An antibody Fv against a Pseudidiomarina N-acetyltransferase

The starting design was an antibody Fv set against a helix and its neighbouring loop on an N-acetyltransferase from Pseudidiomarina. All structures and outcomes here were computed, with each verdict resting on a predicted interface and none on an experiment.

Target sequence: MQTDLTIRQARAADVPQLEALERNTYALEGYPSALFYQAIAQWPEFTIVATKSNRVLGYLLAAPGTNSELWIMSLLIDSMARGQGIGAVLVKHLINHISQSPSKFKHLKLSVSPTNLAAIALYQKMGFSTQNQIDDFLGPGEPRLIMRY

Starting design: VH: DVQLQESGPSLVKPSQTLSLTCSVTGDSVKDNAWSWIRKFPGNRLEYMGYVISDKNSYYNPSLKSRISITRDTSKNQYYLDLNSVTTEDTATYYCANGELEYWGQGTLVTVSA VL: DIVLTQSPATLSVTPGNSVSLSCRASQSVSNYLHWYQQKSHESPRLLIKAASTRESGIPSRFSGSGSGTDFTLSINSVETEDFGMYFCQQSKSLPFTFGGGTKLEIK

Computed backbone of the complex, before any changes:
């Protein structure tokens, strides 16, 4: 059953669906639409969507950091599309893309909740390893594991 | 379609080690997180711990010196070992995935002299 | 450890009526609160994830609400198949913990 899944750079027209995915998952604490518009303009290669028939099923947002690092800032899959490997496809797409310019980024990194065991297992499967845990990384009471590719 | 099945002895003597196996079908043990939970008489549930890889596991501090959770990816199984059991370890033991979405049917283990 | 307190311990209801089950956390768990049903001789069944998201295959008469420390599982028009134990579980911090349960029984 495949087989019209498309992985591509996000466009401004996708932003309403990205905002809807964020709201459905994080309510008021999700990323605002302004962030997506800015990311698409500033880092068009690092905002990636997975679509079927113009419906966004998931997305990955990455942003360059200091020290030649690239950070996955968000990976979010529509609840109705989970379990189909879309998250892994998005991460693999990013890894393949940056491997074509190996001198630009030294490390691919992310942070994940220490209790999000499914996500940790997925990232380990994709080749990430845990470096450390940082307390309050996303604010008071929000510890994160830092993982690197 | 993920399925989990517990197996092991139903009776263990005090001071012995309780050893259980969880067999997983429909998913790979290598690629996911896996948990053990127990339910005491009187309906109290206790999370025991998880394993993700040989170097990434968690044990409830209430059990930390007595518990080990390991896996064998070639058999697609993971295991619970609980040392030095007492009658207070009598419970129904469940295996489940890491986020407790899929559970085995449970196995009652009685610890009795 | 985060303590989850469920009330009432037992709830007697006539089929067709609606009920609400309460779960209170000793500290905020944000929306990392989940609801399970367990019938006699069965394993727990996940009903509601993340406070309010109904799992696939769960009847629409089940709904969850709340955030932070106070959570509610609602069952509209209880059916005879709904009788059994209900547990809340938090995944905000390790160890994960469960409430003491609410027994839903026929009146």
């Amino acid at each position: 059953m495949q087989t019209d899944l498309t992985i591509r750079q996000a466009r401004a027209a996708d932003v309403p669906q990205l905002e809807a995915l964020e709201r459905n998952t994080y309510a008021l604490e999700g990323y605002p639409s302004a962030l997506f518009y800015q990311a698409i303009a500033q880092w068009p290669e690092f905002t990636i969507v997975a679509t079927k028939s113009n419906r966004v099923l998931g997305y990955l947002l990455a942003a360059p950091g200091t020290n030649s690092e690239l950070w996955i800032m968000s990976l979010l899959i529509d609840s109705m599309a989970r379990g189909q490997g879309i998250g892994a496809v998005l991460v693999k797409h990013l890894i393949n893309h940056i491997s074509q310019s190996p001198s630009k980024f030294k490390h691919l990194k992310l942070s994940v909740s220490p209790t999000n065991l499914a996500a940790i297992a997925l990232y380990q499967k994709m080749g990430f390893s845990t470096q450390n845990q940082i307390d309050d990384f996303l604010g008071p009471g929000e510890p994160r594991l830092i993982m690197r590719y | 379609d993920v399925q989990l099945q517990e197996s092991g002895p139903s009776l263990v003597k005090p001071s012995q080690t309780l050893s259980l196996t969880c067999s997983v079908t429909g998913d790979s043990v290598k690629d996911n997180a896996w948990s053990w939970i127990r339910k005491f008489p009187g309906n109290r549930l206790e999370y025991m711990g998880y394993v993700i890889s040989d170097k990434n596991s968690y044990y409830n501090p209430s059990l930390k010196s007595r518990i080990s959770i390991t896996r064998d990816t070639s058999k697609n199984q993971y295991y619970l070992d609980l040392n030095s059991v007492t009658t207070e370890d009598t419970a129904t033991y469940y295996c489940a995935n890491g986020e407790l979405e899929y559970w085995g049917q449970g196995t009652l283990v009685t610890v009795s002299a | 450890d985060i303590v989850l307190t469920q009330s009432p311990a037992t709830l007697s209801v006539t089929p067709g009526n609606s009920v609400s089950l309460s779960c209170r956390a000793s500290q905020s768990v944000s929306n990392y609160l989940h609801w399970y049903q367990q019938k006699s001789h069965e394993s727990p069944r996940l009903l509601i994830k993340a406070a309010s998201t109904r799992e696939s295959g769960i009847p629409s008469r089940f709904s969850g609400s709340g955030s932070g420390t106070d959570f509610t599982l609602s069952i509209n028009s209880v059916e005879t198949e709904d009788f059994g134990m209900y547990f809340c579980q938090q995944s905000k911090s390790l160890p994960f913990t469960f409430g003491g349960g609410t027994k839903l029984e026929i009146k």

Residues are numbered sequentially along each chain, not by an antibody scheme. Target L117 lay among heavy-chain A33, heavy-chain Y50 and light-chain F96. Along the same helix, heavy-chain E99 met target A118, heavy-chain I52 covered target I120 and A121, and heavy-chain D31 formed a salt bridge with target K125. The third light-chain binding loop held target T115. Each round was compared with the parent sequence, the best design up to that point.

Round 1 combined heavy-chain Y50R+E99D. The tyrosine had packed on target L117, while the glutamate had rested on target A118 and hydrogen-bonded to its backbone. The pair was predicted to be strongly deleterious, and no reliable pose emerged. Putting a charge beside a leucine or shortening the glutamate's reach could each have been responsible.

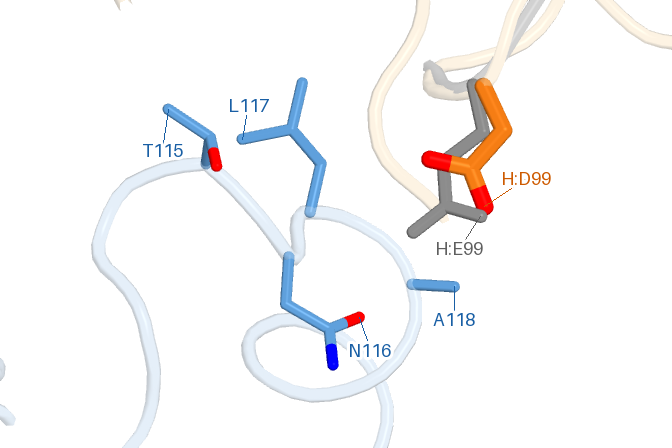
Heavy-chain E99D is laid onto the earlier pose near target T115, N116, L117 and A118, with the old side chain gray, the new one orange and the target blue. Each close-up shows one of several predicted models, with close polar atoms joined by dashes; the text follows the consensus of the predictions, so the two can differ.

Round 2 paired heavy-chain I52V with light-chain F96A, trimming side chains that had covered target I120 and A121, and target T115 and L117, respectively. This was predicted to be highly deleterious. The binder could not be placed with confidence, perhaps because too much nonpolar surface had been removed.

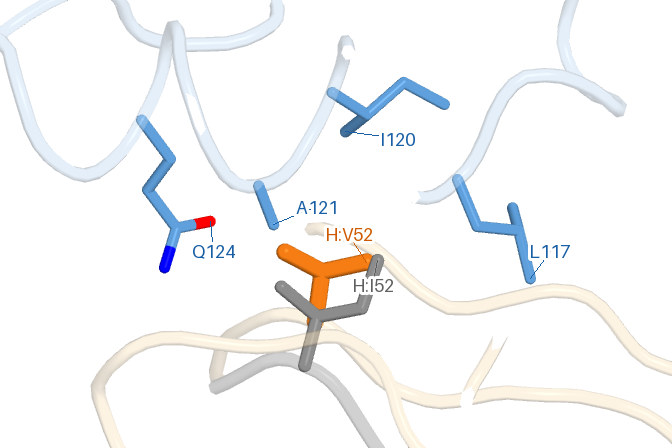
Heavy-chain I52V is shown with target L117, I120, A121 and Q124.

Round 3 made heavy-chain I52V alone, at the same contact with target I120 and A121. The swap was predicted to be beneficial and entered the parent sequence. Valine kept both contacts, added packing on target Q124 and bonded to it through its own backbone. Hydrogen bonds also appeared from heavy-chain Y50, S53 and N56 to the target's P114 backbone, Q124 and T130, respectively. Losing a methyl group may have let the loop settle closer. The result also pointed to the missing light-chain F96 ring as the trouble in round 2.

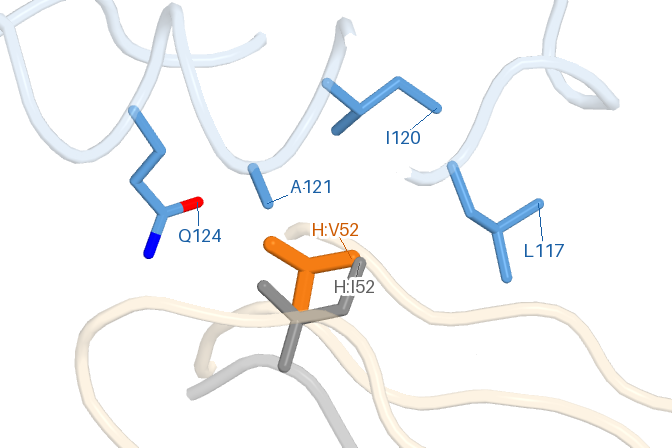
Heavy-chain I52V, made alone, appears beside target L117, I120, A121 and Q124.

Round 4 tried heavy-chain V52L where valine touched target I120, A121 and Q124. Leucine was predicted to be deleterious. It reached the same three residues, but all four hydrogen bonds gained in round 3 disappeared. Its branch lies farther from the backbone than that of valine or isoleucine, a shape that probably fitted this spot less well.

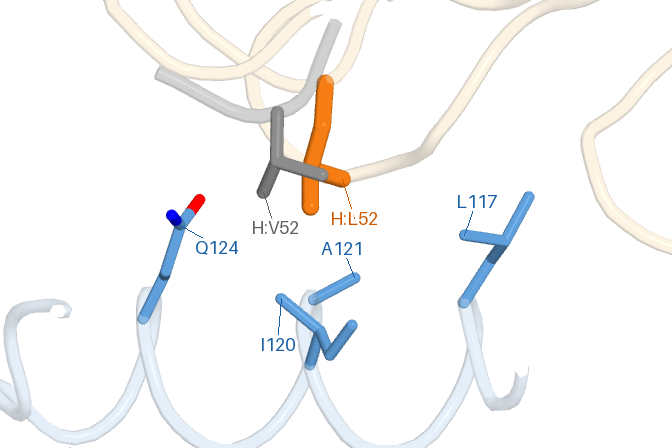
Heavy-chain V52L is shown against target L117, I120, A121 and Q124.

Round 5 introduced light-chain S91M+L94N. The serine had only grazed target T115, whereas the leucine had packed on target P114 and T115. Together they were predicted to be deleterious. Methionine made only glancing contacts, and asparagine kept target T115 but lost P114. Light-chain K92 gained a backbone hydrogen bond, while heavy-chain N56 lost its bond to target T130. Reduced nonpolar cover over the proline was a plausible cause, though neither swap was isolated.

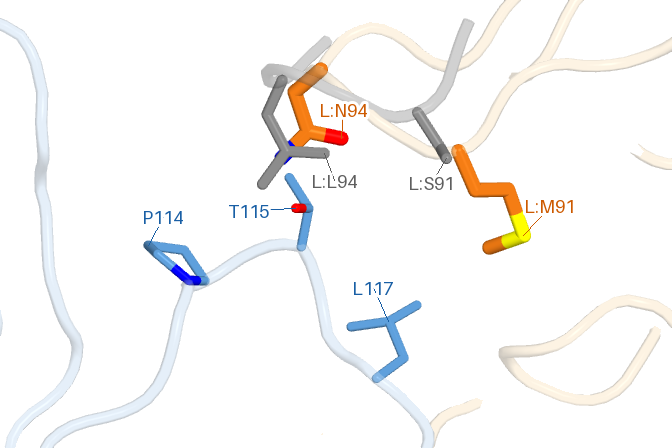
Light-chain S91M+L94N is shown with target P114, T115 and L117.

Round 6 made heavy-chain Y50R by itself, replacing a tyrosine that packed on target L117 and hydrogen-bonded to the target P114 backbone. It was predicted to be severely deleterious, leaving no dependable pose. Flexible, charged arginine presumably could not replace a ring that offered both a flat packing face and a fixed hydroxyl. This swap could account for round 1, so the effect of heavy-chain E99D remained unknown.

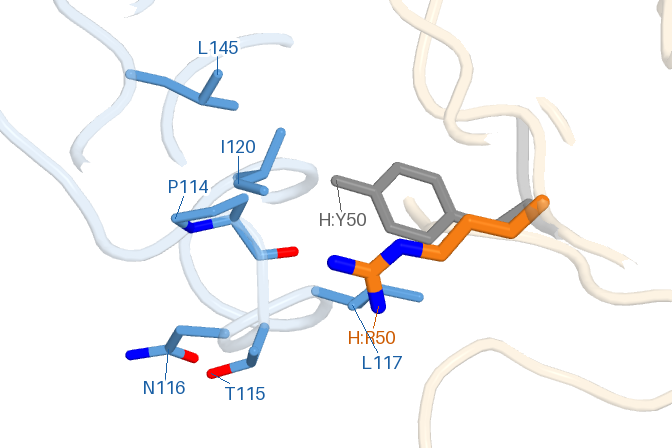
Heavy-chain Y50R is laid onto the earlier pose among target P114, T115, N116, L117, I120 and L145.

Round 7 brought heavy-chain A33P+N56Y. The alanine had touched target L117, and the asparagine had hydrogen-bonded to target T130. The combination was predicted to be strongly beneficial, and both swaps were carried forward. Proline spanned target L117, I120 and A121, while tyrosine lay across the strand residues T130, Q133 and L145 of the target and hydrogen-bonded to Q133. Heavy-chain K30 and N32 gained bonds to the helix, although heavy-chain V52 left target A121 and heavy-chain S53 lost its bond to target Q124. Broader packing on helix and strands probably explained the gain, but the credit could not be divided.

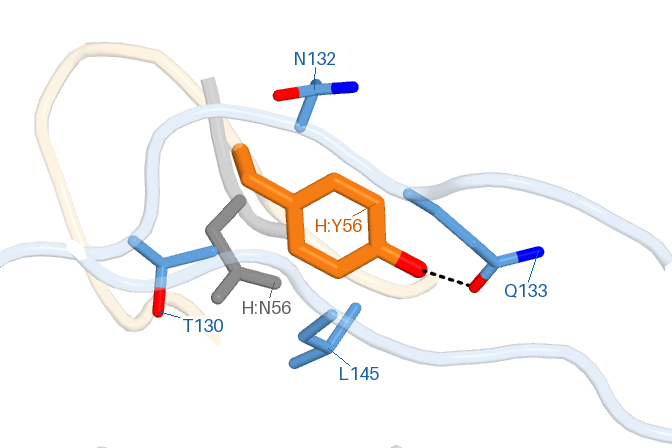
Heavy-chain N56Y is shown with target T130, N132, Q133 and L145, the old binder laid onto the new pose.

Round 8 tested heavy-chain V52Y+K55Q. Valine had packed on target T130 and made a backbone bond to target Q124, while lysine had bonded to target Q131 close to the like-charged target R148. The outcome was predicted to be strongly deleterious. Tyrosine reached target I120, T130 and L145, but glutamine found no stable partner, and heavy-chain K30, N32 and S53 each lost a hydrogen bond. The bulky ring may have displaced its neighbours, and any relief of charge repulsion did not make up for the losses.

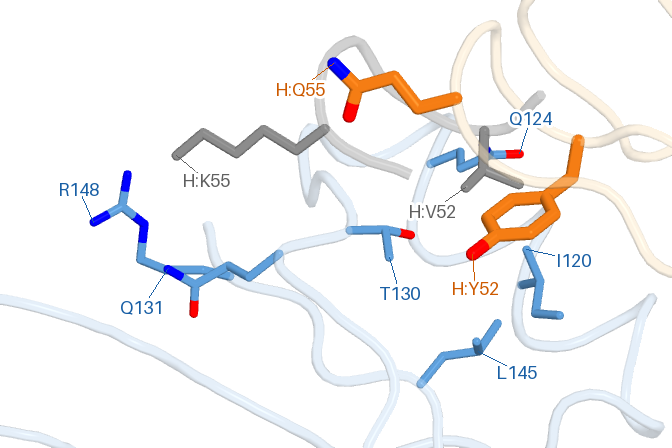
Heavy-chain V52Y+K55Q is shown with target I120, Q124, T130, Q131, L145 and R148.

Round 9 made heavy-chain S53D, where serine lay against target T130 and hydrogen-bonded to its backbone. Aspartate was predicted to be beneficial and joined the parent sequence. It kept those contacts and added a bond to the threonine side chain. Heavy-chain V52 regained packing on target Q124, while heavy-chain N32 lost its bond there and heavy-chain K55 let go of target Q131. A short carboxylate seemed well suited to accepting hydrogen bonds from both the backbone amide and the hydroxyl of one threonine.

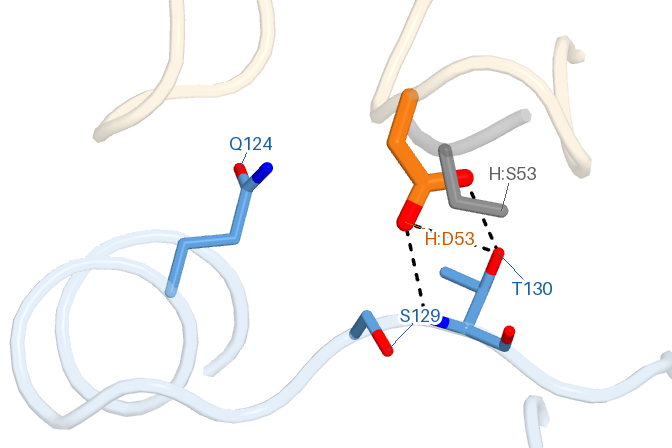
Heavy-chain S53D sits beside target Q124, S129 and T130.

Round 10 examined heavy-chain K30Y, at a residue that bonded to target Q124 through its backbone. The swap was predicted to be neutral and was not kept. Tyrosine only brushed that glutamine, suggesting that neither the side chain here nor the lost bond mattered much.

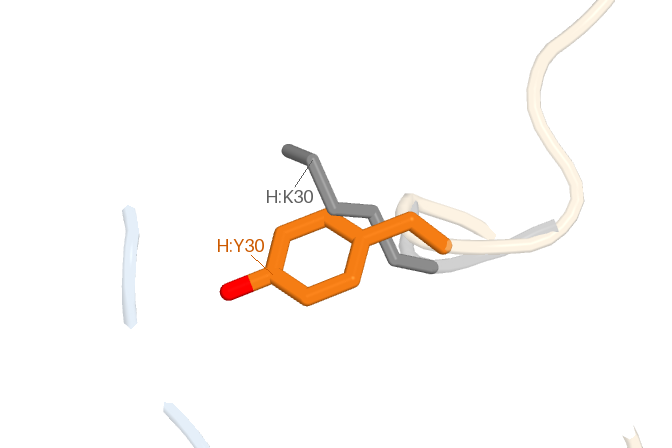
Heavy-chain K30Y is shown with no target residue near enough to be drawn.

Round 11 joined heavy-chain D53Y to light-chain F96Y. The aspartate had held target T130 by two hydrogen bonds, and the phenylalanine had covered target T115 and L117. These swaps were predicted to be markedly deleterious. Light-chain Y96 kept its packing and gained a bond to the target T115 backbone, but heavy-chain Y53 merely leaned on target T130, which also lost contact with heavy-chain V52 and Y56. The weakened hold on that threonine was the likelier cause, though the added light-chain hydroxyl could not be cleared.

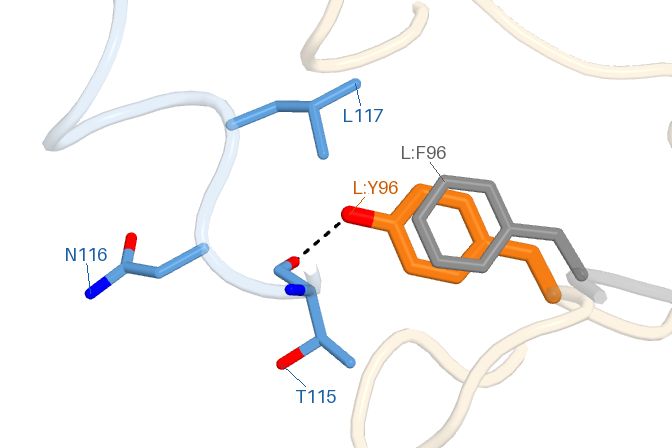
Light-chain F96Y is shown with target T115, N116 and L117.

Round 12 used heavy-chain P33I+D53K, replacing the proline over target L117, I120 and A121 and the aspartate on target T130. The pair was predicted to be highly deleterious. Isoleucine preserved the helix contacts, but lysine left the threonine for target Q124 and S129, and heavy-chain V52 lost its packing on target I120 and its bond to target Q124. A lysine side chain cannot accept hydrogen bonds, which offered one explanation; losing proline's rigidity may also have counted.

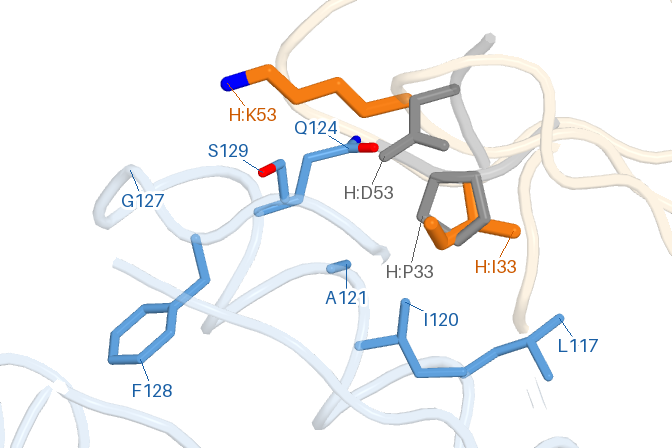
Heavy-chain P33I+D53K is shown with target L117, I120, A121, Q124, G127, F128 and S129.

Round 13 combined heavy-chain N32Y+D53E. The asparagine had lightly touched target A121, Q124 and K125, and the aspartate had been doubly bonded to target T130. This was predicted to be strongly deleterious. Yet glutamate kept both bonds, and tyrosine packed on target A121. As in the previous two rounds, heavy-chain D31 lost its backbone bond to target K125; heavy-chain V52 and E99 also each lost a contact. The larger side chains may have shifted the loops, but the contacts did not fully explain so large a drop.

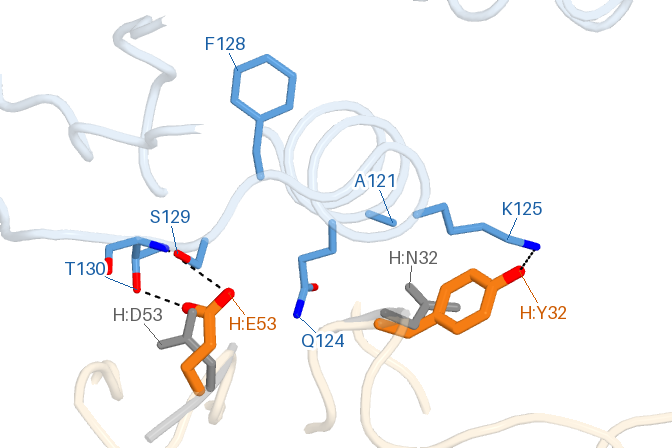
Heavy-chain N32Y+D53E is shown with target A121, Q124, K125, F128, S129 and T130.

Round 14 turned to light-chain S93I, where serine skimmed target T115. The change was predicted to be neutral, and the parent sequence stood. Isoleucine made equally slight contact, as might be expected at the rim of an interface.

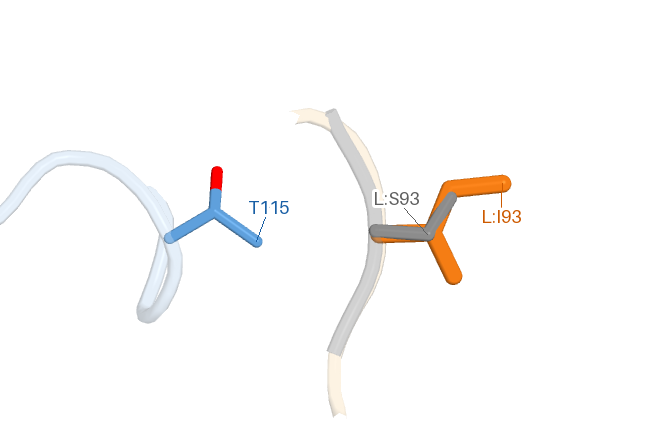
Light-chain S93I appears beside target T115.

Round 15 made heavy-chain P33K at the contact with target L117, I120 and A121. Lysine was predicted to be severely deleterious, and no convincing complex formed. A long, charged side chain probably had neither room nor a partner on this nonpolar helix face.

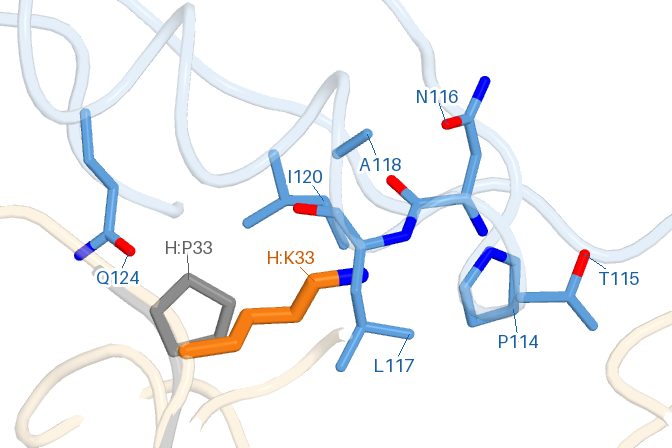
Heavy-chain P33K is laid onto the earlier pose near target P114, T115, N116, L117, A118, I120 and Q124.

Round 16 tried heavy-chain V52I+E99Q. Valine had packed on target I120, Q124 and T130, with a backbone bond to Q124, and glutamate had rested on target L117 and A118. The pair was predicted to be neutral and was not adopted. Both replacements kept the same contacts. Unless opposing effects cancelled, the glutamate's charge was dispensable, and valine's earlier advantage over isoleucine had faded in the remodelled interface.

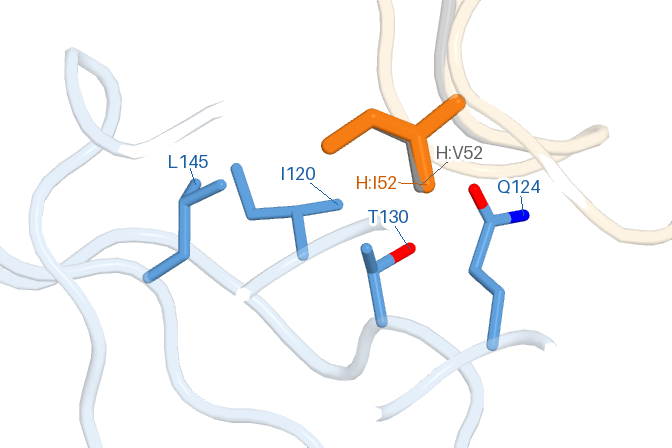
Heavy-chain V52I is shown with target I120, Q124, T130 and L145.

Round 17 introduced heavy-chain D53Q+G98W. The aspartate had gripped target T130, and the glycine had just reached target L117. The swaps were predicted to be strongly deleterious, with no trustworthy pose. Tryptophan may have crowded the centre of the interface, glutamine may have upset the bonds to the threonine, or both.

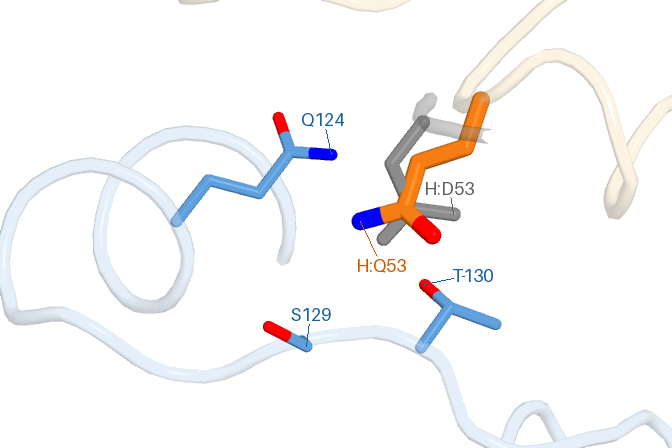
Heavy-chain D53Q is shown with target Q124, S129 and T130.

The best design overall was the parent sequence set in round 9, carrying heavy-chain A33P+I52V+S53D+N56Y and an unchanged light chain. Its interface was modelled with confidence and predicted to be far better than the starting one.

Final design: VH: DVQLQESGPSLVKPSQTLSLTCSVTGDSVKDNPWSWIRKFPGNRLEYMGYVVDDKYSYYNPSLKSRISITRDTSKNQYYLDLNSVTTEDTATYYCANGELEYWGQGTLVTVSA VL: DIVLTQSPATLSVTPGNSVSLSCRASQSVSNYLHWYQQKSHESPRLLIKAASTRESGIPSRFSGSGSGTDFTLSINSVETEDFGMYFCQQSKSLPFTFGGGTKLEIK

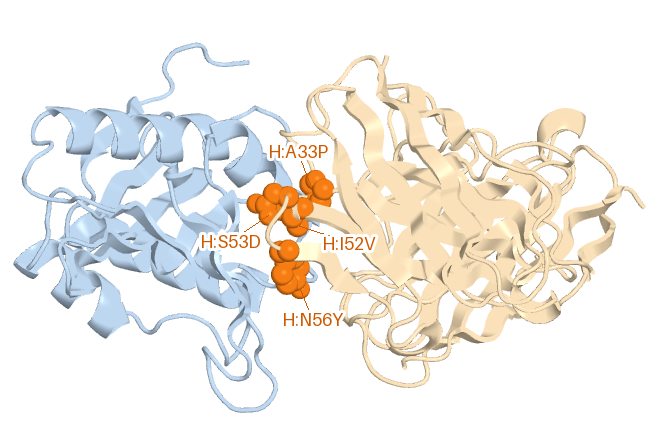
The whole final complex has the target in pale blue and the binder in pale orange, with side chains that differ from the start as orange spheres.

The predictions favored close nonpolar cover of the target helix at L117, I120 and A121. That meant a compact residue, proline in the best design, at heavy-chain 33, tyrosine at heavy-chain 50, and a side chain branched near the backbone, valine or in some settings isoleucine, at heavy-chain 52. Light-chain F96 and L94 extended the cover over target T115 and P114. On the target strands, the favored partners were a short aspartate at heavy-chain 53 for T130 and a tyrosine at heavy-chain 56 across T130, Q133 and L145.

The predictions disfavored long positive side chains at heavy-chain 33 or 50, leucine at heavy-chain 52 and, by inference, removing the ring at light-chain 96. Every variant with a larger residue than aspartate at heavy-chain 53 fared much worse, though each carried a second swap. Heavy-chain 30 and light-chain 93 tolerated bigger side chains but gained nothing from them.